# Shaping a minibinder for the OCT domain of Obg

The target is the OCT domain of the GTPase Obg from Rubrobacter xylanophilus.

Target sequence: VFRPSWRGLRVERENGAYVVSGREVERLALKTDWDNPEGVEHFQRELERRGVMGALRRAGAGEGDEVRIGDVSFEFR

Starting minibinder, 79 residues: MNLNNQEAIELLERLARKYFAEAGILRRQHRALKRQYQAGGYTDPAAAVRLRELLRASSDAQEAALEAFRELKRHRAQQ

Structure prediction before any mutation:
């Protein structure tokens, strides 16, 4: 199997942040080398490609809101 | 006036490294303070303010680093 889908992707509000969960997105965040720009760029592109940024916007996220995926936090842009 | 392609590559390499290192430092500071804040029961208002500041600063630095990195890749592709 070579075309995985990200089933179970969820976006929830929690303590003023948007929490993104799901097996695939959490695994991606865990395996990303946050000290390597190629890794971080890949992470960003995967969030766009898999519709995570769109899901955040539909849930109400705007510029400056906190987004959490596992132990990783960043500001929505 | 136009920097030649190699000069632009070298400048962009320095900028990307600088901002990426800054983003990493700030991200680690944010994570450590968040753990302390949570362990303290979410009660320190100065920590809450500092957490928002660290999140913005780390995200700004990361965005600047990735922008420089993308531009670097464009210049390398022109060789």
């Amino acid at each position: 199997v070579f075309r995985p889908s990200w089933r179970g992707l969820r976006v929830e509000r929690e303590n003023g942040a948007y929490v993104v969960s799901g097996r695939e997105v959490e695994r991606l965040a865990l395996k990303t080398d946050w000290d390597n720009p190629e890794g971080v760029e890949h992470f960003q592109r995967e969030l766009e490609r898999r519709g995570v940024m769109g899901a955040l916007r539909r849930a109400g996220a705007g510029e400056g809101d906190e987004v959490r995926i596992g132990d990783v936090s960043f500001e929505f842009r | 006036m136009n920097l030649n392609n190699q000069e632009a590559i070298e400048l962009l390499e320095r900028l990307a490294r600088k901002y990426f290192a800054e983003a990493g430092i700030l991200r680690r500071q944010h994570r450590a303070l968040k753990r302390q804040y949570q362990a303290g029961g979410y009660t320190d208002p100065a920590a809450a303010v500092r957490l928002r500041e660290l999140l913005r600063a780390s995200s700004d630095a990361q965005e600047a680093a990735l922008e420089a990195f993308r531009e670097l890749k464009r210049h390398r592709a022109q060789q």

The site has two neighboring regions. In one, the target's loop from Trp34 to Asn36 leads into a helix, where nonpolar Pro37 and Val40 sit beside acidic Glu38 and Glu41. In the other, its strands present Glu66, Arg68, Ser73, Phe74 and Glu75, with Asp71 and Arg77 in adjoining loops. Two binder helices lie across this surface.

Each step ranks a variant against the running best, initially the starting design. All structures and outcomes here come from computation, not from laboratory measurement.

## 1. Ser59 to Lys

Ser59, in the binder's second helix, rests against the target's Glu75 and hydrogen-bonds to its backbone. Replacing it with Lys is predicted to diminish binding sharply. The variant has no reliable bound arrangement, perhaps because the long side chain cannot fit so near the strand.

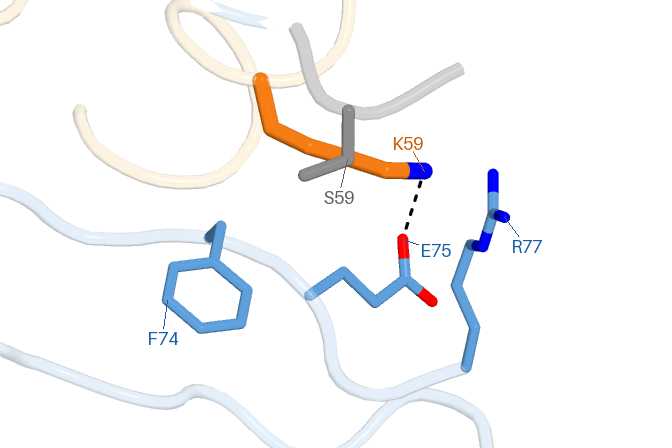
Ser59 to Lys, with the old side chain gray, the new one orange, and the target's Phe74, Glu75 and Arg77 blue. These views use one predicted model apiece and draw its polar contacts as dashes; a bond that most other predictions lack is treated as absent in the text.

## 2. Phe69 to His

Farther along that helix, Phe69 lies against the target's Pro37, Glu38 and Glu41. With His, predicted affinity is about the same, so Phe stays.

His still touches Pro37 and hydrogen-bonds to Glu38. The binder's Lys73 gains a salt bridge to Glu38, while its Arg70 lets go of the target's Glu41 and Gln44. These changes may cancel out.

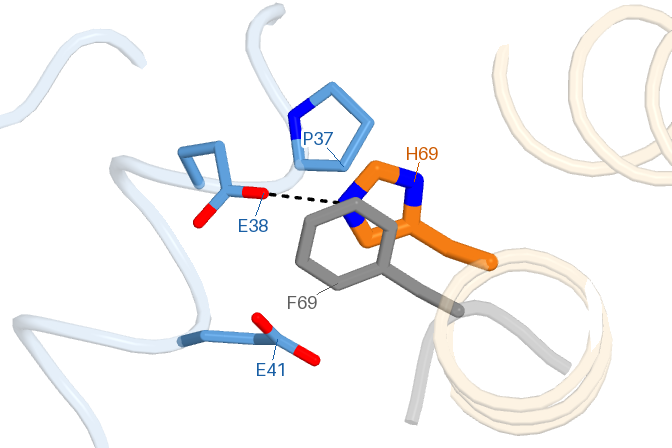
Phe69 to His, beside the target's Pro37, Glu38 and Glu41.

## 3. Leu66 to Gln and Phe69 to Tyr

The binder's Leu66 covers the target's Val40 and Glu41, one helical turn from Phe69 and its patch around Pro37. With Gln and Tyr in their places, predicted affinity is far lower, and no dependable complex emerges. Putting a polar amide against Val40 is a plausible cause, but the replacements cannot be judged separately.

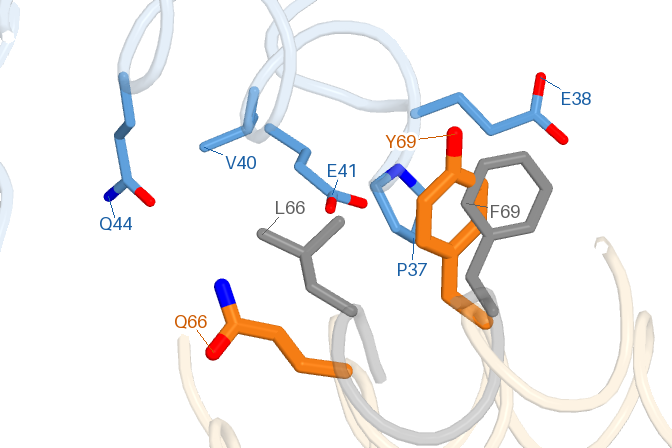
Leu66 to Gln and Phe69 to Tyr, near the target's Pro37, Glu38, Val40 and Glu41.

## 4. Ser59 to Lys and Leu66 to Asn

This pair alters the binder's contacts with the target's Glu75, through Ser59, and with Val40 and Glu41, through Leu66. Predicted binding is greatly diminished, and the binder's placement is uncertain. Lys59 has that effect alone, so the step reveals little about Asn66.

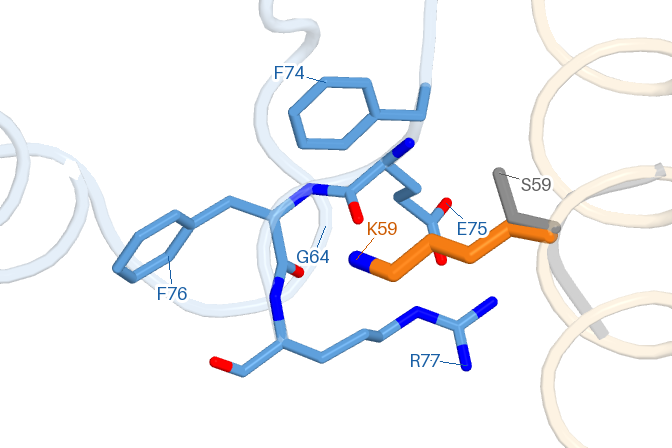
Ser59 to Lys, overlaid on the earlier design's pose, near the target's Phe74, Glu75 and Arg77.

## 5. Leu55 to Asp

Leu55, in the second helix, nestles against the target's Glu66, Ser73 and Phe74. Asp gives a much lower predicted affinity, without a trustworthy bound structure. It probably costs nonpolar packing while bringing a negative charge close to Glu66.

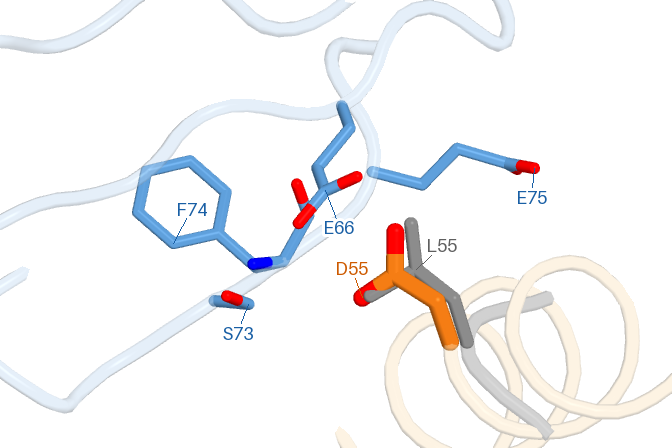
Leu55 to Asp, overlaid on the earlier design's pose, with the target's Glu66, Ser73, Phe74 and Glu75.

## 6. Arg31 to Lys

In the binder's first helix, Arg31 only grazes the target's Asp71. Lys leaves predicted binding essentially unchanged and is not kept. It forms a salt bridge with Asp71, while the binder's Arg70 loses its hydrogen bond to the target's Gln44. The new charge pair may barely repay the cost of shedding water.

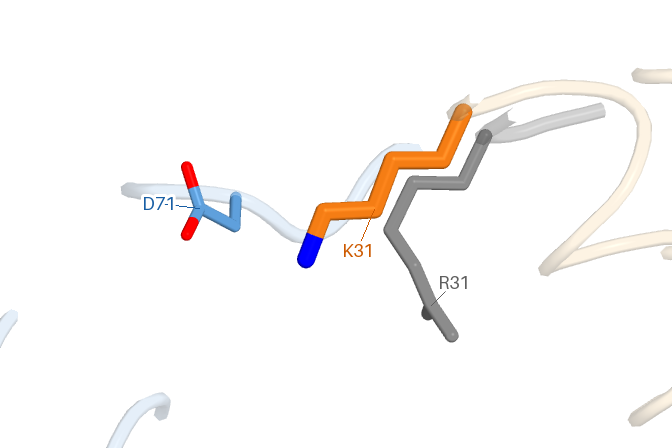
Arg31 to Lys, beside the target's Asp71.

## 7. Lys34 to Gly

Lys34, also in the first helix, makes a salt bridge with the target's Glu66 and a hydrogen bond with Ser73, but sits near the target's positive Arg68. Predicted affinity holds steady with Gly, and the starting design remains the running best.

Gly makes no lasting contact, though the binder's Arg31 now pairs with the target's Asp71. That may compensate, or repulsion from Arg68 may already offset what Lys34 offers.

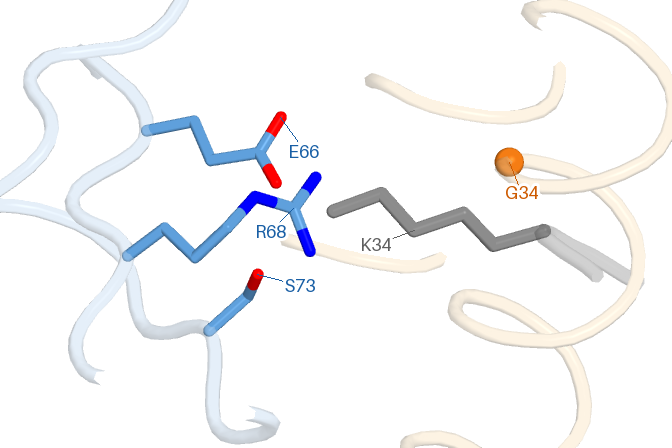
Lys34 to Gly, with the target's Glu66, Arg68 and Ser73.

## 8. Arg31 to Gln

The binder's Arg31, scarcely in contact with the target's Asp71, now becomes Gln. This replacement is predicted to boost binding and joins the running best. Gln hydrogen-bonds to the backbone of Asp71. Since the Lys salt bridge brings no gain, a well-placed amide seems more useful here than a positive charge.

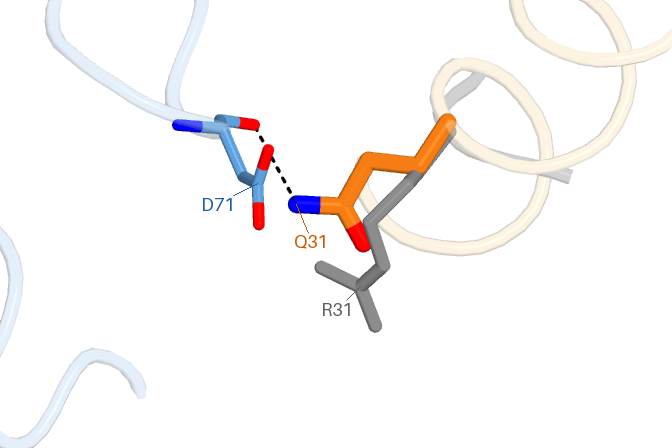
Arg31 to Gln, beside the target's Asp71.

## 9. Phe20 to Met

In the running best, Phe20 of the first helix leans on the target's Asp35, Asn36, Pro37 and Val40. Predicted affinity is higher with Met, which is carried forward alongside Gln31.

Met touches the same residues except Asn36, so added contacts do not explain the gain. Its flexible side chain may settle into this patch more comfortably than a rigid ring.

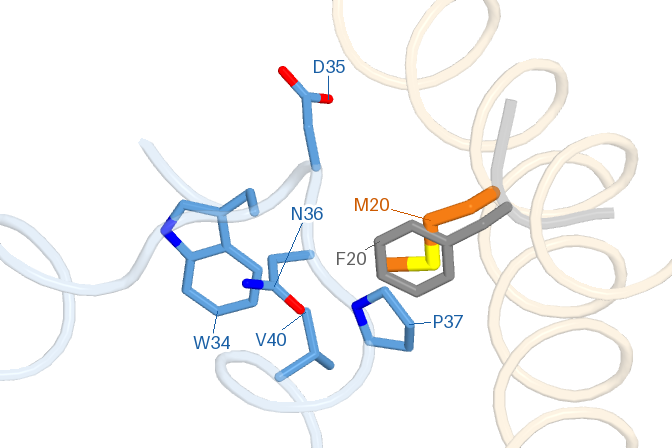
Phe20 to Met, with the target's Asp35, Asn36, Pro37 and Val40.

## 10. Met20 to Tyr

Tyr replaces the new Met20, which meets the target's Asp35, Pro37 and Val40. The change is predicted to diminish binding severely, so Met stays.

Tyr reaches Pro37 and Val40 but not Asp35, and the binder's Leu66 loses contact with Pro37. The ring may crowd the patch, and its hydroxyl may be costly to bury.

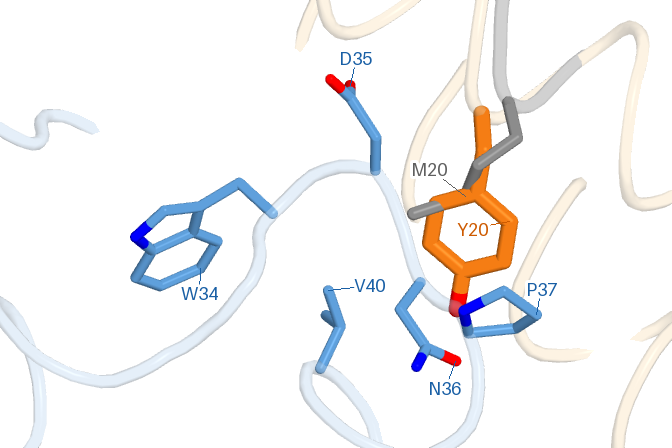
Met20 to Tyr, with the target's Asp35, Pro37 and Val40.

## 11. Leu55 to Phe

The binder's Leu55 now contacts the target's Glu66, Ser73, Phe74 and Glu75. Phe lowers predicted affinity and is set aside.

The ring has the same neighbors, and the binder's Lys34 regains a hydrogen bond to Ser73. However, its Ser59 loses the bond to Glu75's backbone, and its Gln62 leaves the target's Val40. Extra bulk may nudge the second helix out of position.

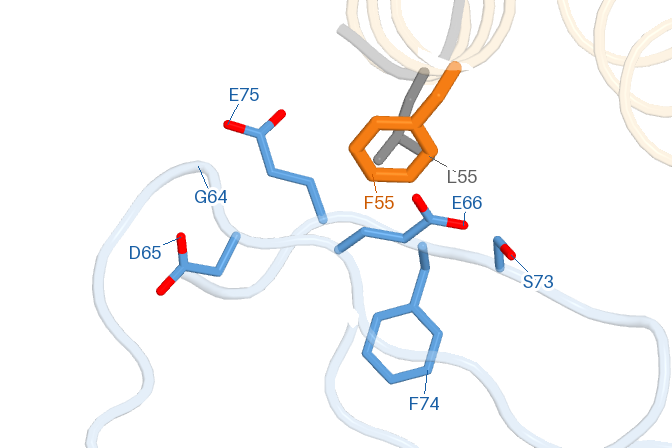
Leu55 to Phe, among the target's Glu66, Ser73, Phe74 and Glu75.

## 12. Gln38 to Glu

Gln38, in the first helix, just brushes the target's Arg68. Glu makes no appreciable difference to predicted binding, so Gln remains. Despite its complementary charge, Glu forms no stable contact, possibly because it lies too far toward the rim.

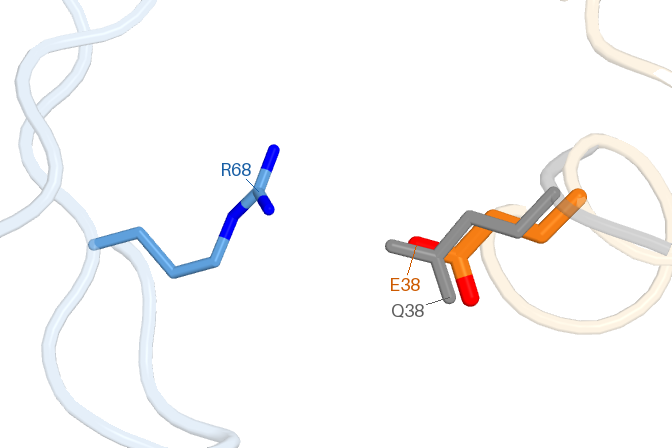
Gln38 to Glu, near the target's Arg68.

## 13. Lys34 to His and Ser59 to Thr

The binder's Lys34 pairs with the target's Glu66 close to Arg68, while Ser59 holds the backbone of the target's Glu75. Together, His and Thr are predicted to boost binding, and both enter the running best.

His34 gives up the salt bridge but rests on Arg68 and hydrogen-bonds to it. Thr59 preserves the backbone bond and touches the target's Arg77 as well as Glu75. Less charge repulsion and an extra methyl group for packing could each help, but neither replacement is tested alone.

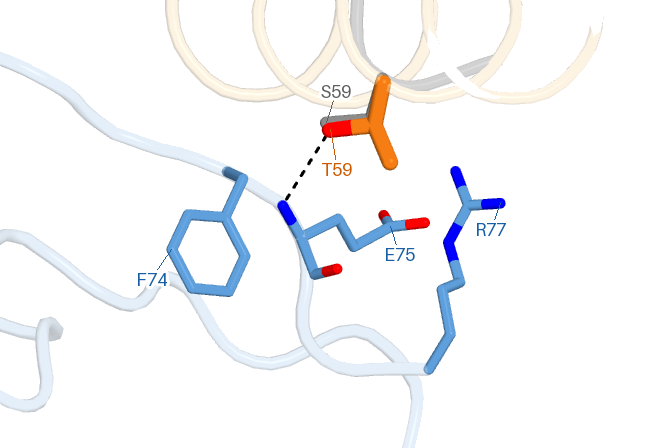
Ser59 to Thr, with the target's Phe74, Glu75 and Arg77.

## 14. Phe69 to His

In the updated binder, Phe69 still covers the target's Pro37, Glu38 and Glu41. His again leaves predicted affinity about level and is not adopted. It touches Pro37 and Glu38, suggesting that packing against Glu41 from here is dispensable.

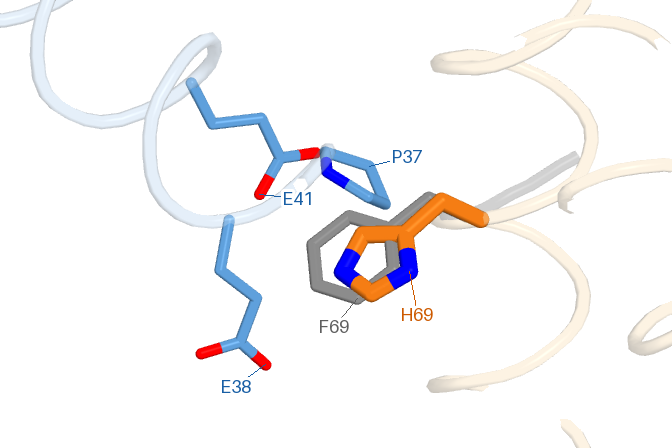
Phe69 to His, near the target's Pro37, Glu38 and Glu41.

## 15. Phe69 to Leu

Leu removes the binder's aromatic ring from that same patch. Predicted binding is comparable, and the running best keeps Phe. Leu maintains the contacts with the target's Pro37, Glu38 and Glu41, so a ring appears unnecessary. Nearby additions, including a salt bridge from the binder's Arg76 to Glu38, bring no evident benefit.

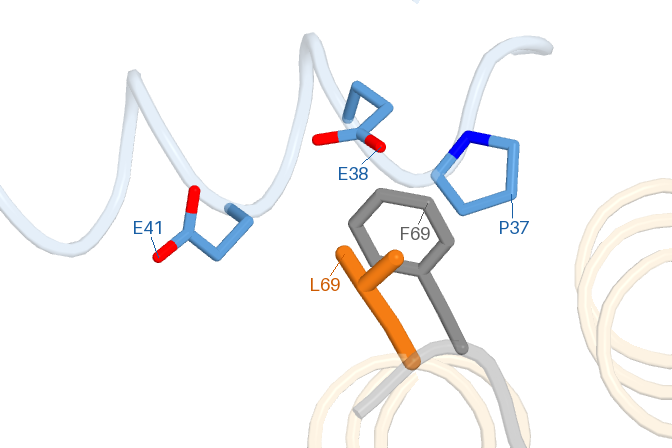
Phe69 to Leu, beside the target's Pro37, Glu38 and Glu41.

## 16. Leu66 to His

The binder's Leu66 now sits on the target's Pro37 and Val40. With His, predicted affinity is far lower, so Leu stays. No convincing bound structure results, but a polar ring likely suits this nonpolar surface poorly. That reading also fits the variants containing Gln66 and Asn66.

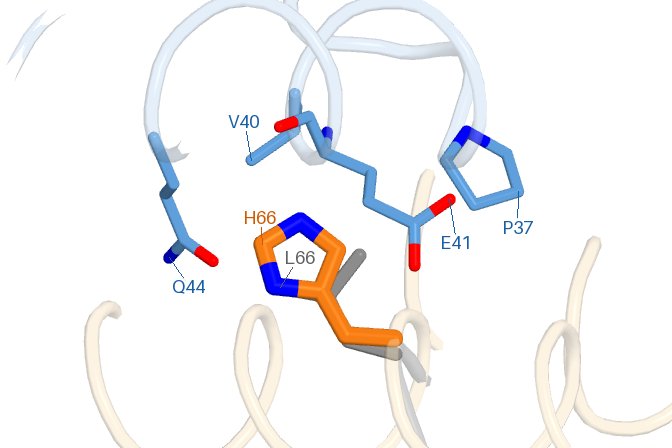
Leu66 to His, overlaid on the earlier design's pose, with the target's Pro37, Val40, Glu41 and Gln44.

## The final design

The top-ranked variant carries Phe20 to Met, Arg31 to Gln, Lys34 to His and Ser59 to Thr. Its predicted affinity is far higher than the starting design's, and its interface is modelled with confidence.

Final sequence: MNLNNQEAIELLERLARKYMAEAGILRRQHQALHRQYQAGGYTDPAAAVRLRELLRASTDAQEAALEAFRELKRHRAQQ

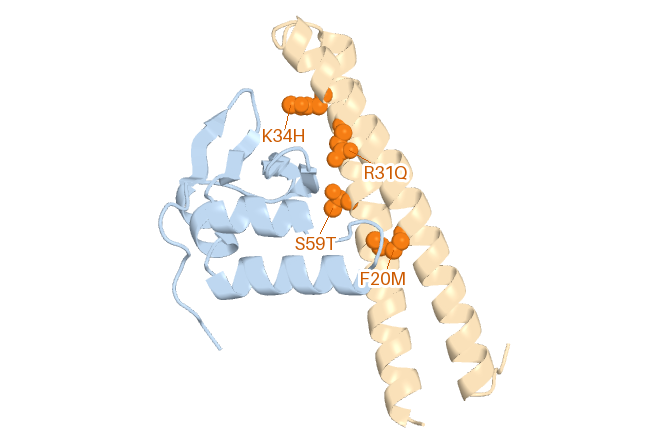
The final complex, with the target pale blue, the binder pale orange, and side chains that differ from the start as orange spheres.

## What this target wants from a binder

The predictions favor moderately sized nonpolar side chains: Met20 and Leu66 over the target's Pro37 and Val40, and Leu55 against its strands. They also favor neutral hydrogen bonders facing the target's backbone, with Gln31 at Asp71 and a small Thr or Ser at binder position 59 meeting Glu75. His34, beside the target's Arg68, is favored in combination with Thr59.

The binder's Arg27, Arg28, Arg56, Asp60 and Lys73 supply surrounding salt bridges, although their importance is untested. Its position 69 accepts Phe, His or Leu, and Lys31 or Glu38 in the binder offers no predicted advantage.

The predictions argue against Tyr at binder position 20, Asp or Phe at 55, Lys at 59, and His, and probably other polar residues, at 66.